Biochemist: How does a nanobody cover a helical surface where greasy side chains lie among polar and charged ones, without burying polar groups unpaired? The target is a bacterial DUF1844 domain-containing protein.

Target sequence: MTDDKKAHTEDAGGKPQTSGSPPLPTINFATFIFSLNSSALVQLGMMEDPMTGQKTKNLPMAKQTIDVISMLEEKTRGNLDGDEAAMIKNILYDLRILYVKEKG

Starting nanobody, numbered sequentially: EVQLVESGGGVVQPGGSLRLSCAASGFTLSYIPISWVRQAPGKGPEWVSWITGITGGAFYADSVKGRFTISRDNSKNTLYLQMNSLRPEDTALYYCATDLFLFGPFRSSSQGTLVTVSS

Backbone model:
């Protein structure tokens, strides 16, 4: 069934519709790393949590997310193109600065 | 509140150029990476370009490399996308976003700006 279960599911027929579900972003290295970056920024209190609409700090979680990105950078060394390598390094630099700033 | 207001869209011939603007309020662009995203008719959102918050590194989807340039003016809290050598495939609603949650919709407080590339 191609129906969404929430606001989208009022018509089920056996026909898939391209507009029947919220569109999902294209996934590649850039969008994946950007998504992790966004999560870290929410956890740092720099952006509103999309589920609650509130800004709250969760520094232990922010550190964990940054550590995940750091592990990915290490595990992908030698396997990224120049743009991808610069991307993850820039993100880590930015997040580490912000983490130290928010930690105090 | 966070607001993003896009402008600069329009109708242009193939090979033409446009410059899109995204004016941000409620947060400071200099600390937060921000993206241009586009959605063509009948397709899902496609990431186009992003710029990092502090370092200002710019990154592009393969489909637009060499033709599009992202930039930011921190004094105006505004993001730009210079689009050159436009193709019909670039026709889409363009919007800026500060997050790209993999398992949820993009978060944007705006409607975007429409770019139509047609002969």

Structural biologist: It has to match both shape and hydrogen bonding. All structures and binding outcomes here are computed, not measured.

Biochemist: Judge the first trial, F59->W in the binder: does binding drop?

Structural biologist: Yes, predicted binding drops. F59, just past CDR2, rests against target A86, M87 and N90. Tryptophan may be too bulky there, but the variant has no reliable pose to inspect.

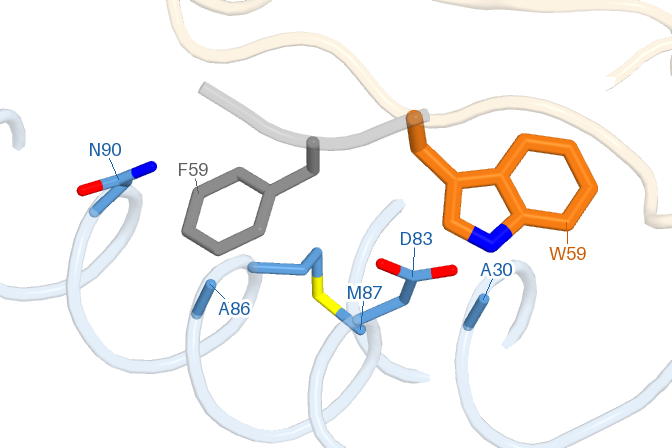
Binder edit F59->W, with the old side chain gray, the new one orange and target residues, including A86, M87 and N90, blue. Throughout, dashed lines are the polar contacts of just the one model drawn; the discussion ignores those that don't recur across predictions.

Biochemist: What's the verdict on G53->D?

Structural biologist: Unfavorable: weaker predicted binding. In CDR2, the G53 backbone hydrogen-bonds to target D94. The variant cannot be placed confidently, though one carboxylate beside another would plausibly be repelled.

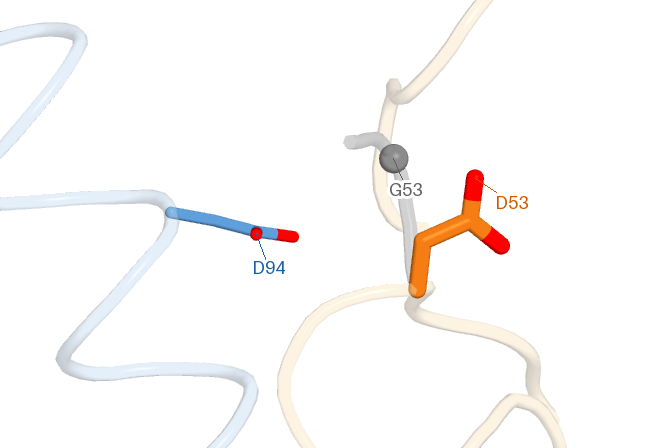
G53->D near target D94, with the variant laid onto the earlier pose.

Biochemist: Is the effect of T52->S on affinity positive, negative or null?

Structural biologist: Null, as modelled. T52 only grazes target N90 and D94. Serine forms a hydrogen bond to D94 and the pose shifts, without net benefit. The starting design remains the baseline.

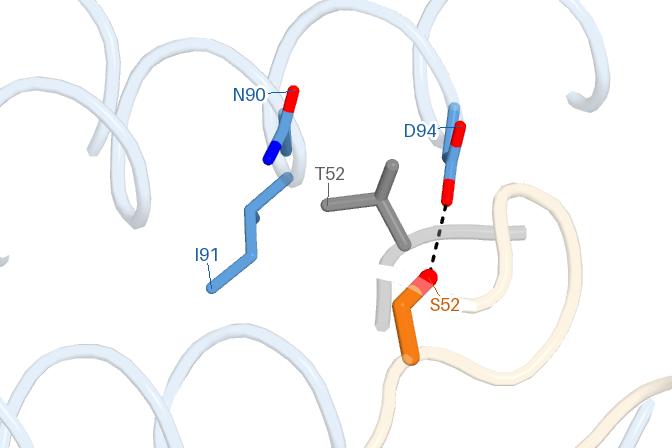
T52->S beside target N90, I91 and D94.

Biochemist: Does F101->G tighten or loosen the modelled complex?

Structural biologist: It tightens the modelled complex and becomes the baseline. F101, in CDR3, lies against target S38, V42 and P50, whereas glycine merely brushes target L24. Elsewhere, binder W50 gains a hydrogen bond to the target A30 backbone, the binder T98 backbone bonds to target S38, and binder F103 meets target F32. Removing the ring may let the loop settle better.

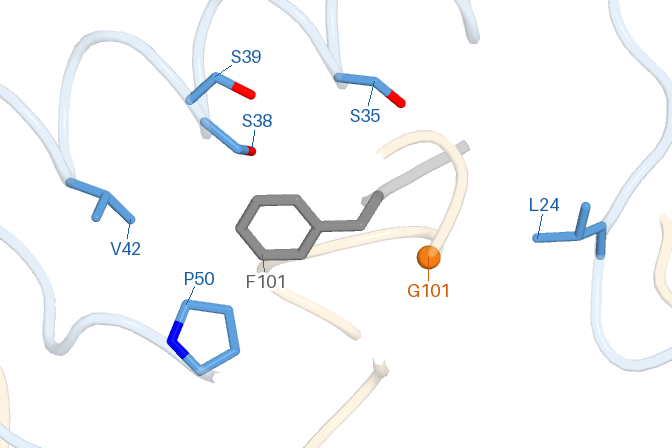
F101->G with target L24, S38, V42 and P50.

Biochemist: Does T55->N make the binder stickier?

Structural biologist: No, it is predicted to be far less sticky. T55 in CDR2 touches target N90, Y93 and D94, hydrogen-bonding to D94 through both backbone and side chain. Asparagine yields no trustworthy pose; its longer amide probably cannot stand in for the hydroxyl.

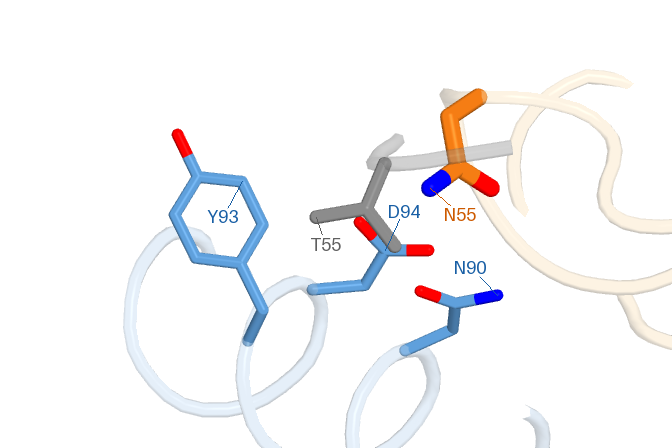
T55->N beside target N90, Y93 and D94.

Biochemist: Judge L100->N: does binding drop?

Structural biologist: Yes, it drops in the prediction. L100 in CDR3 nestles against target P25, T31 and F34, while asparagine holds no lasting contact. The pose moves, and binder W47 and W50 lose their contacts with target A30. This patch seems to need a nonpolar partner.

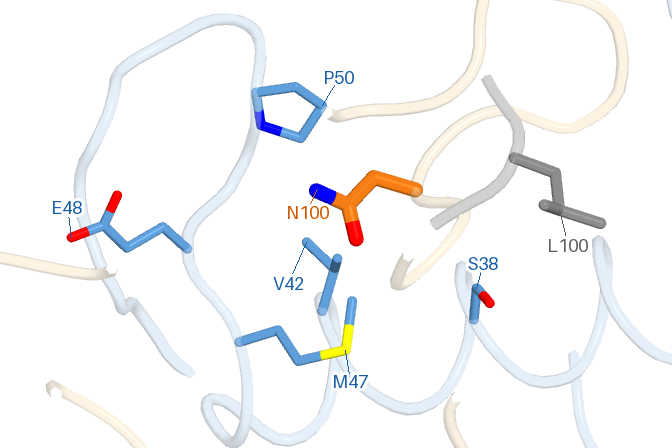
L100->N near target S38, V42 and M47, with the old binder laid onto the new pose.

Biochemist: What's the verdict on T98->W?

Structural biologist: Favorable: stronger predicted binding, and a new baseline. At the base of CDR3, tryptophan keeps the backbone hydrogen bond to target S38 and adds packing against S38, V42 and M47, probably covering greasy surface beyond threonine's reach. Binder F27 also reaches target M47, binder I32 replaces P33 against target L41, and binder G53 regains its bond to target D94.

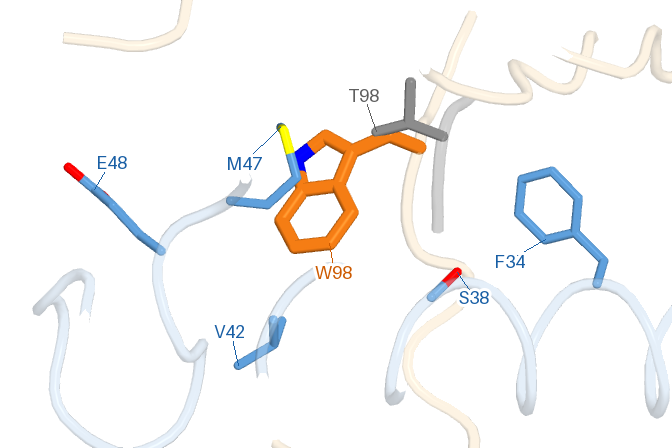
T98->W with target S38, V42 and M47.

Biochemist: Is the effect of L100->A positive, negative or null?

Structural biologist: Strongly negative for predicted affinity. Leucine contacts target T31 and F34, and the alanine variant finds no dependable pose. A methyl group is presumably too short, so being nonpolar is not enough.

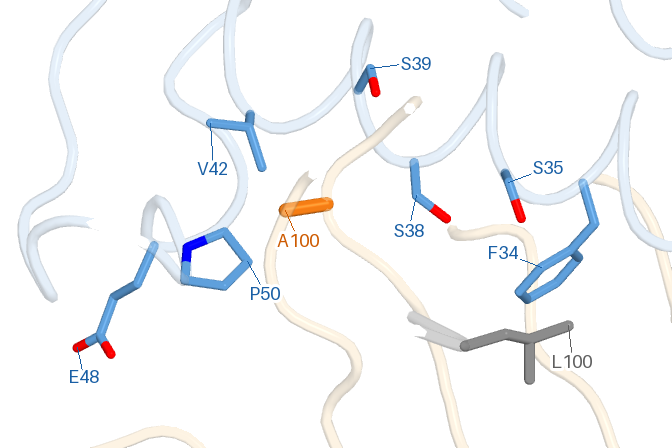
L100->A near target F34, S35 and S38, with the variant laid onto the earlier pose.

Biochemist: Does P33->A tighten or loosen the complex?

Structural biologist: It tightens the computed complex and is carried forward. P33 in CDR1 touches target F34 and N37. Alanine keeps only F34, while binder T52 gains packing against target N90. These contacts do not clearly explain the improvement.

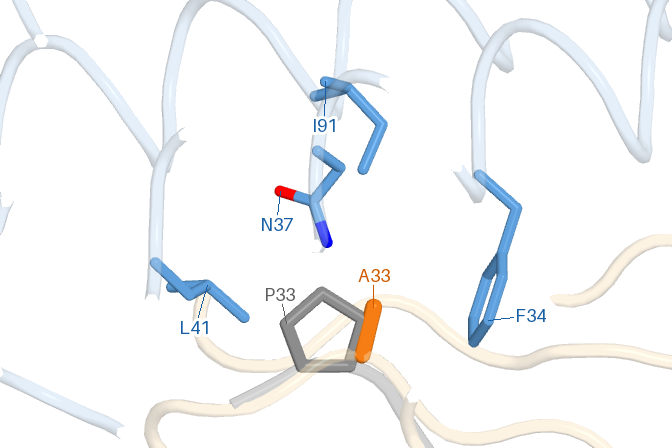
P33->A beside target F34 and N37.

Biochemist: Does F106->I make the binder stickier?

Structural biologist: No, about equally sticky in the model. F106 in CDR3 leans on target P22, whereas isoleucine just skims target P50. New contacts from binder G26 to target K55 and binder R107 to target G53 may compensate. The baseline keeps F106.

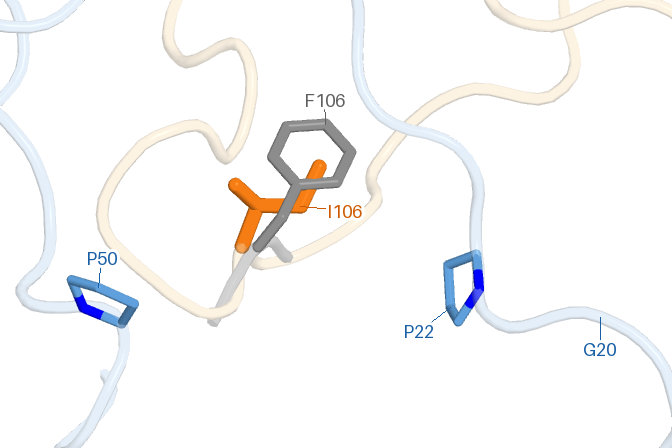
F106->I with target P22 and P50.

Biochemist: Judge L100->N on the present baseline: does binding drop?

Structural biologist: Yes, computed binding drops. Asparagine trades packing against target T31 and F34 for hydrogen bonds to the target's T31 backbone and S35. Binder V2 and G26 gain bonds to target E48 and K55, respectively, while binder W50 loses its bond to target A30. The new bonds apparently cannot repay the lost packing and the cost of stripping water from an amide.

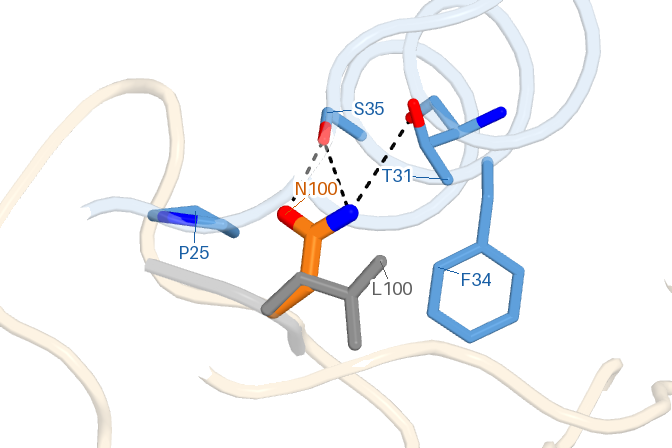
L100->N beside target T31, F34 and S35.

Biochemist: What's the verdict on T52->S in this background?

Structural biologist: Indifferent: no real change in predicted binding. Threonine now sits against target N90 and I91, while serine only grazes target N90 and D94. The methyl seems to matter little, and T52 stays.

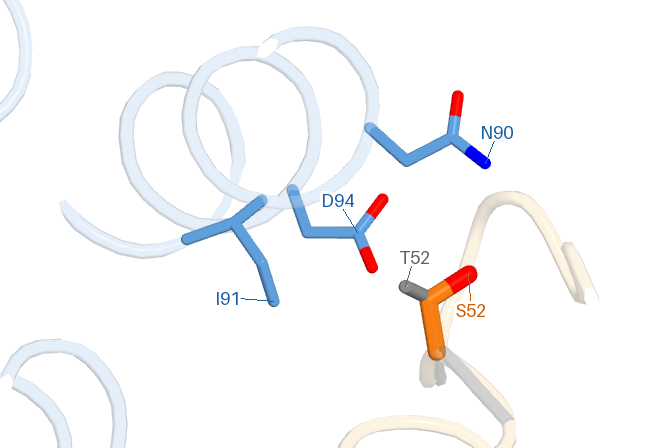
T52->S with target N90, I91 and D94.

Biochemist: Is the effect of F106->L positive, negative or null?

Structural biologist: Null for predicted affinity, so the baseline stands. Both side chains contact P22 in a target loop, suggesting that an aromatic ring is optional here.

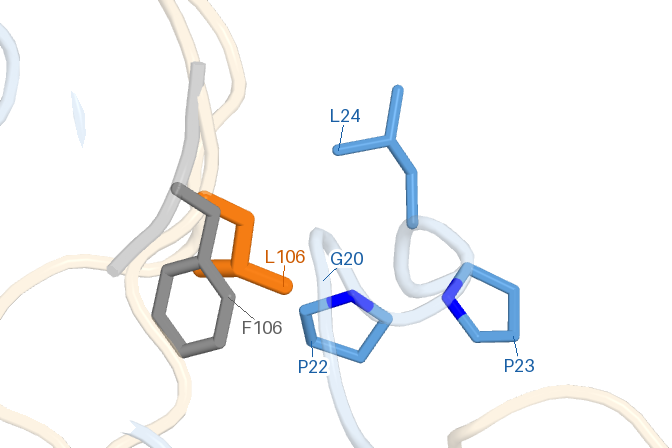
F106->L near target P22, P23 and L24.

Biochemist: Does W50->L tighten or loosen the complex?

Structural biologist: It tightens the modelled complex and joins the baseline. W50, at the edge of CDR2, touches target F34, M87 and I91 and hydrogen-bonds to the target A30 backbone. Leucine retains only F34, while the binder G26 backbone gains a bond to target K55. A smaller side chain may let the binder seat better, though the local contacts alone do not explain it.

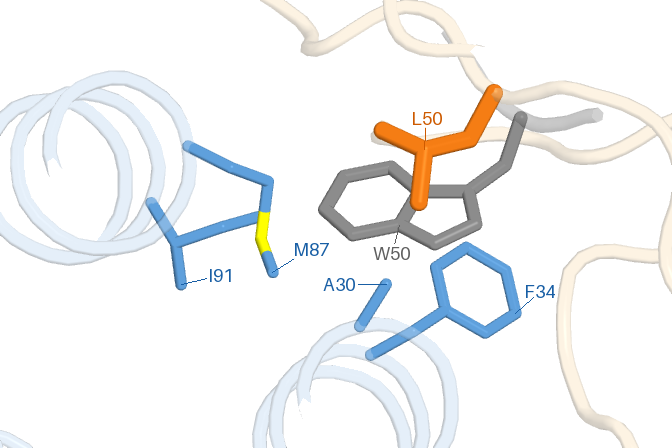
W50->L among target A30, F34, M87 and I91.

Biochemist: Does A33->Y make the binder stickier?

Structural biologist: No, far less sticky by prediction. Tyrosine keeps alanine's contact with target F34 and adds target N37 and I91, but binder T52 loses its hold on I91. With alanine also outranking proline, I infer that space is tight here.

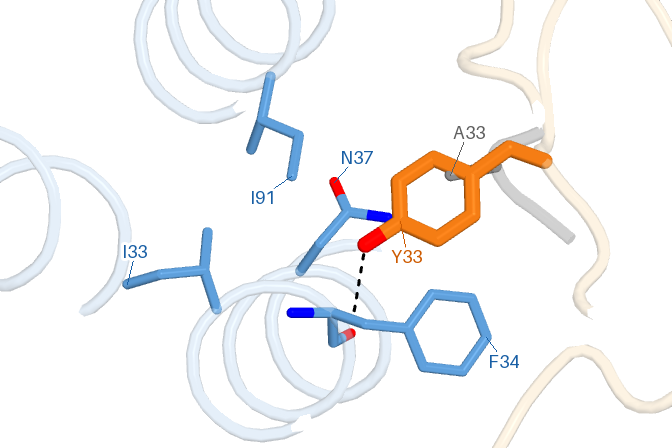
A33->Y beside target F34, N37 and I91.

Biochemist: Judge S108->Q: does binding drop?

Structural biologist: No, predicted binding holds steady. At this end of CDR3, neither serine nor glutamine keeps a consistent contact with the target. S108 stays.

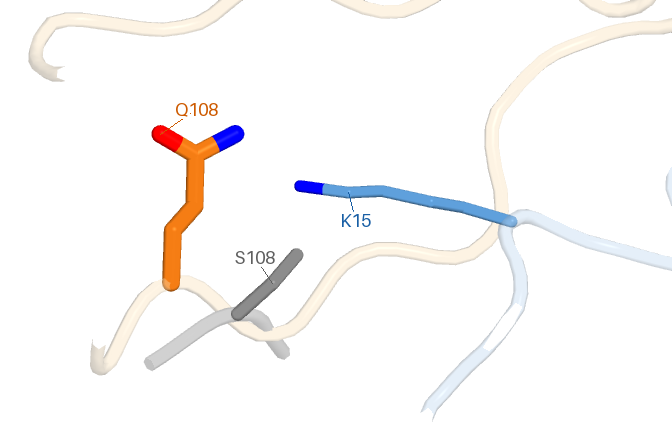
S108->Q with target K15, the old binder laid onto the new pose.

Biochemist: What's the verdict on T55->S?

Structural biologist: Indifferent: expected binding is about the same, so T55 stays. Serine loses contact with target Y93 but still touches target N90 and keeps both hydrogen bonds to target D94. Set beside the asparagine result, this suggests that the small hydroxyl-bearing side chain is what counts.

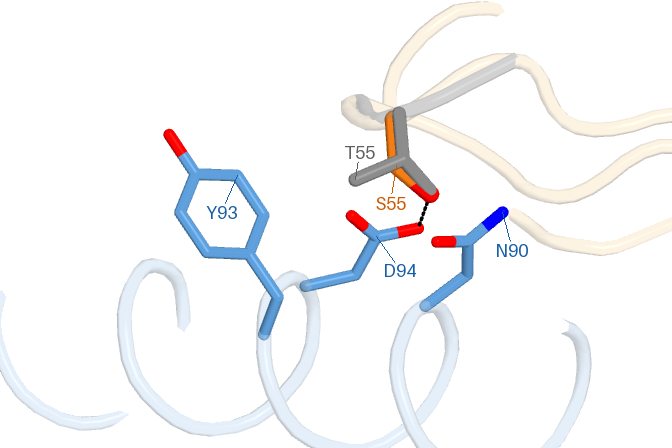
T55->S beside target N90, Y93 and D94.

Biochemist: Which design ranks best overall?

Structural biologist: The one carrying P33->A + W50->L + T98->W + F101->G. It is predicted to bind far better than the start, with a confidently modelled interface.

Its sequence: EVQLVESGGGVVQPGGSLRLSCAASGFTLSYIAISWVRQAPGKGPEWVSLITGITGGAFYADSVKGRFTISRDNSKNTLYLQMNSLRPEDTALYYCAWDLGLFGPFRSSSQGTLVTVSS

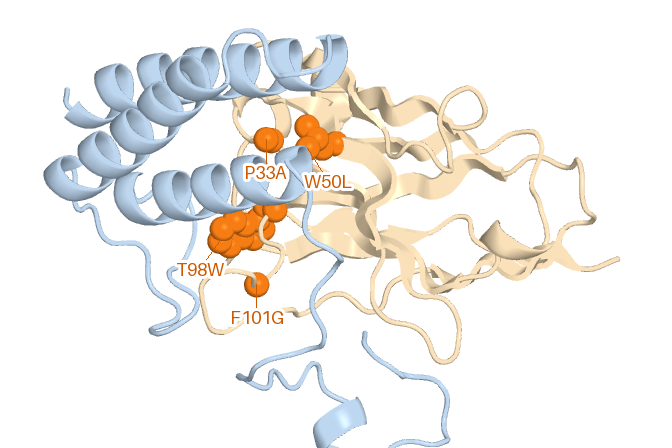
The whole final complex, with the target pale blue, the binder pale orange and side chains that differ from the start as orange spheres.

Biochemist: So what does this target want from a binder?

Structural biologist: The predictions favor nonpolar side chains of the right size around target F34: leucine at binder positions 50 and 100, and a small alanine at 33. They favor a large aromatic at binder 98, covering target S38, V42 and M47, with glycine at binder 101. Target D94 is best met by the CDR2 backbone at 53 to 55 and by threonine or serine at 55, while binder F59 lies against target A86 and M87. Binder positions 52, 106 and 108 tolerate the substitutions tried.

On the binder, the predictions disfavor tyrosine at 33, tryptophan at 59, aspartate at 53, asparagine at 55, and shrinking L100 or making it polar. Fit appears to matter more than simply adding contacts.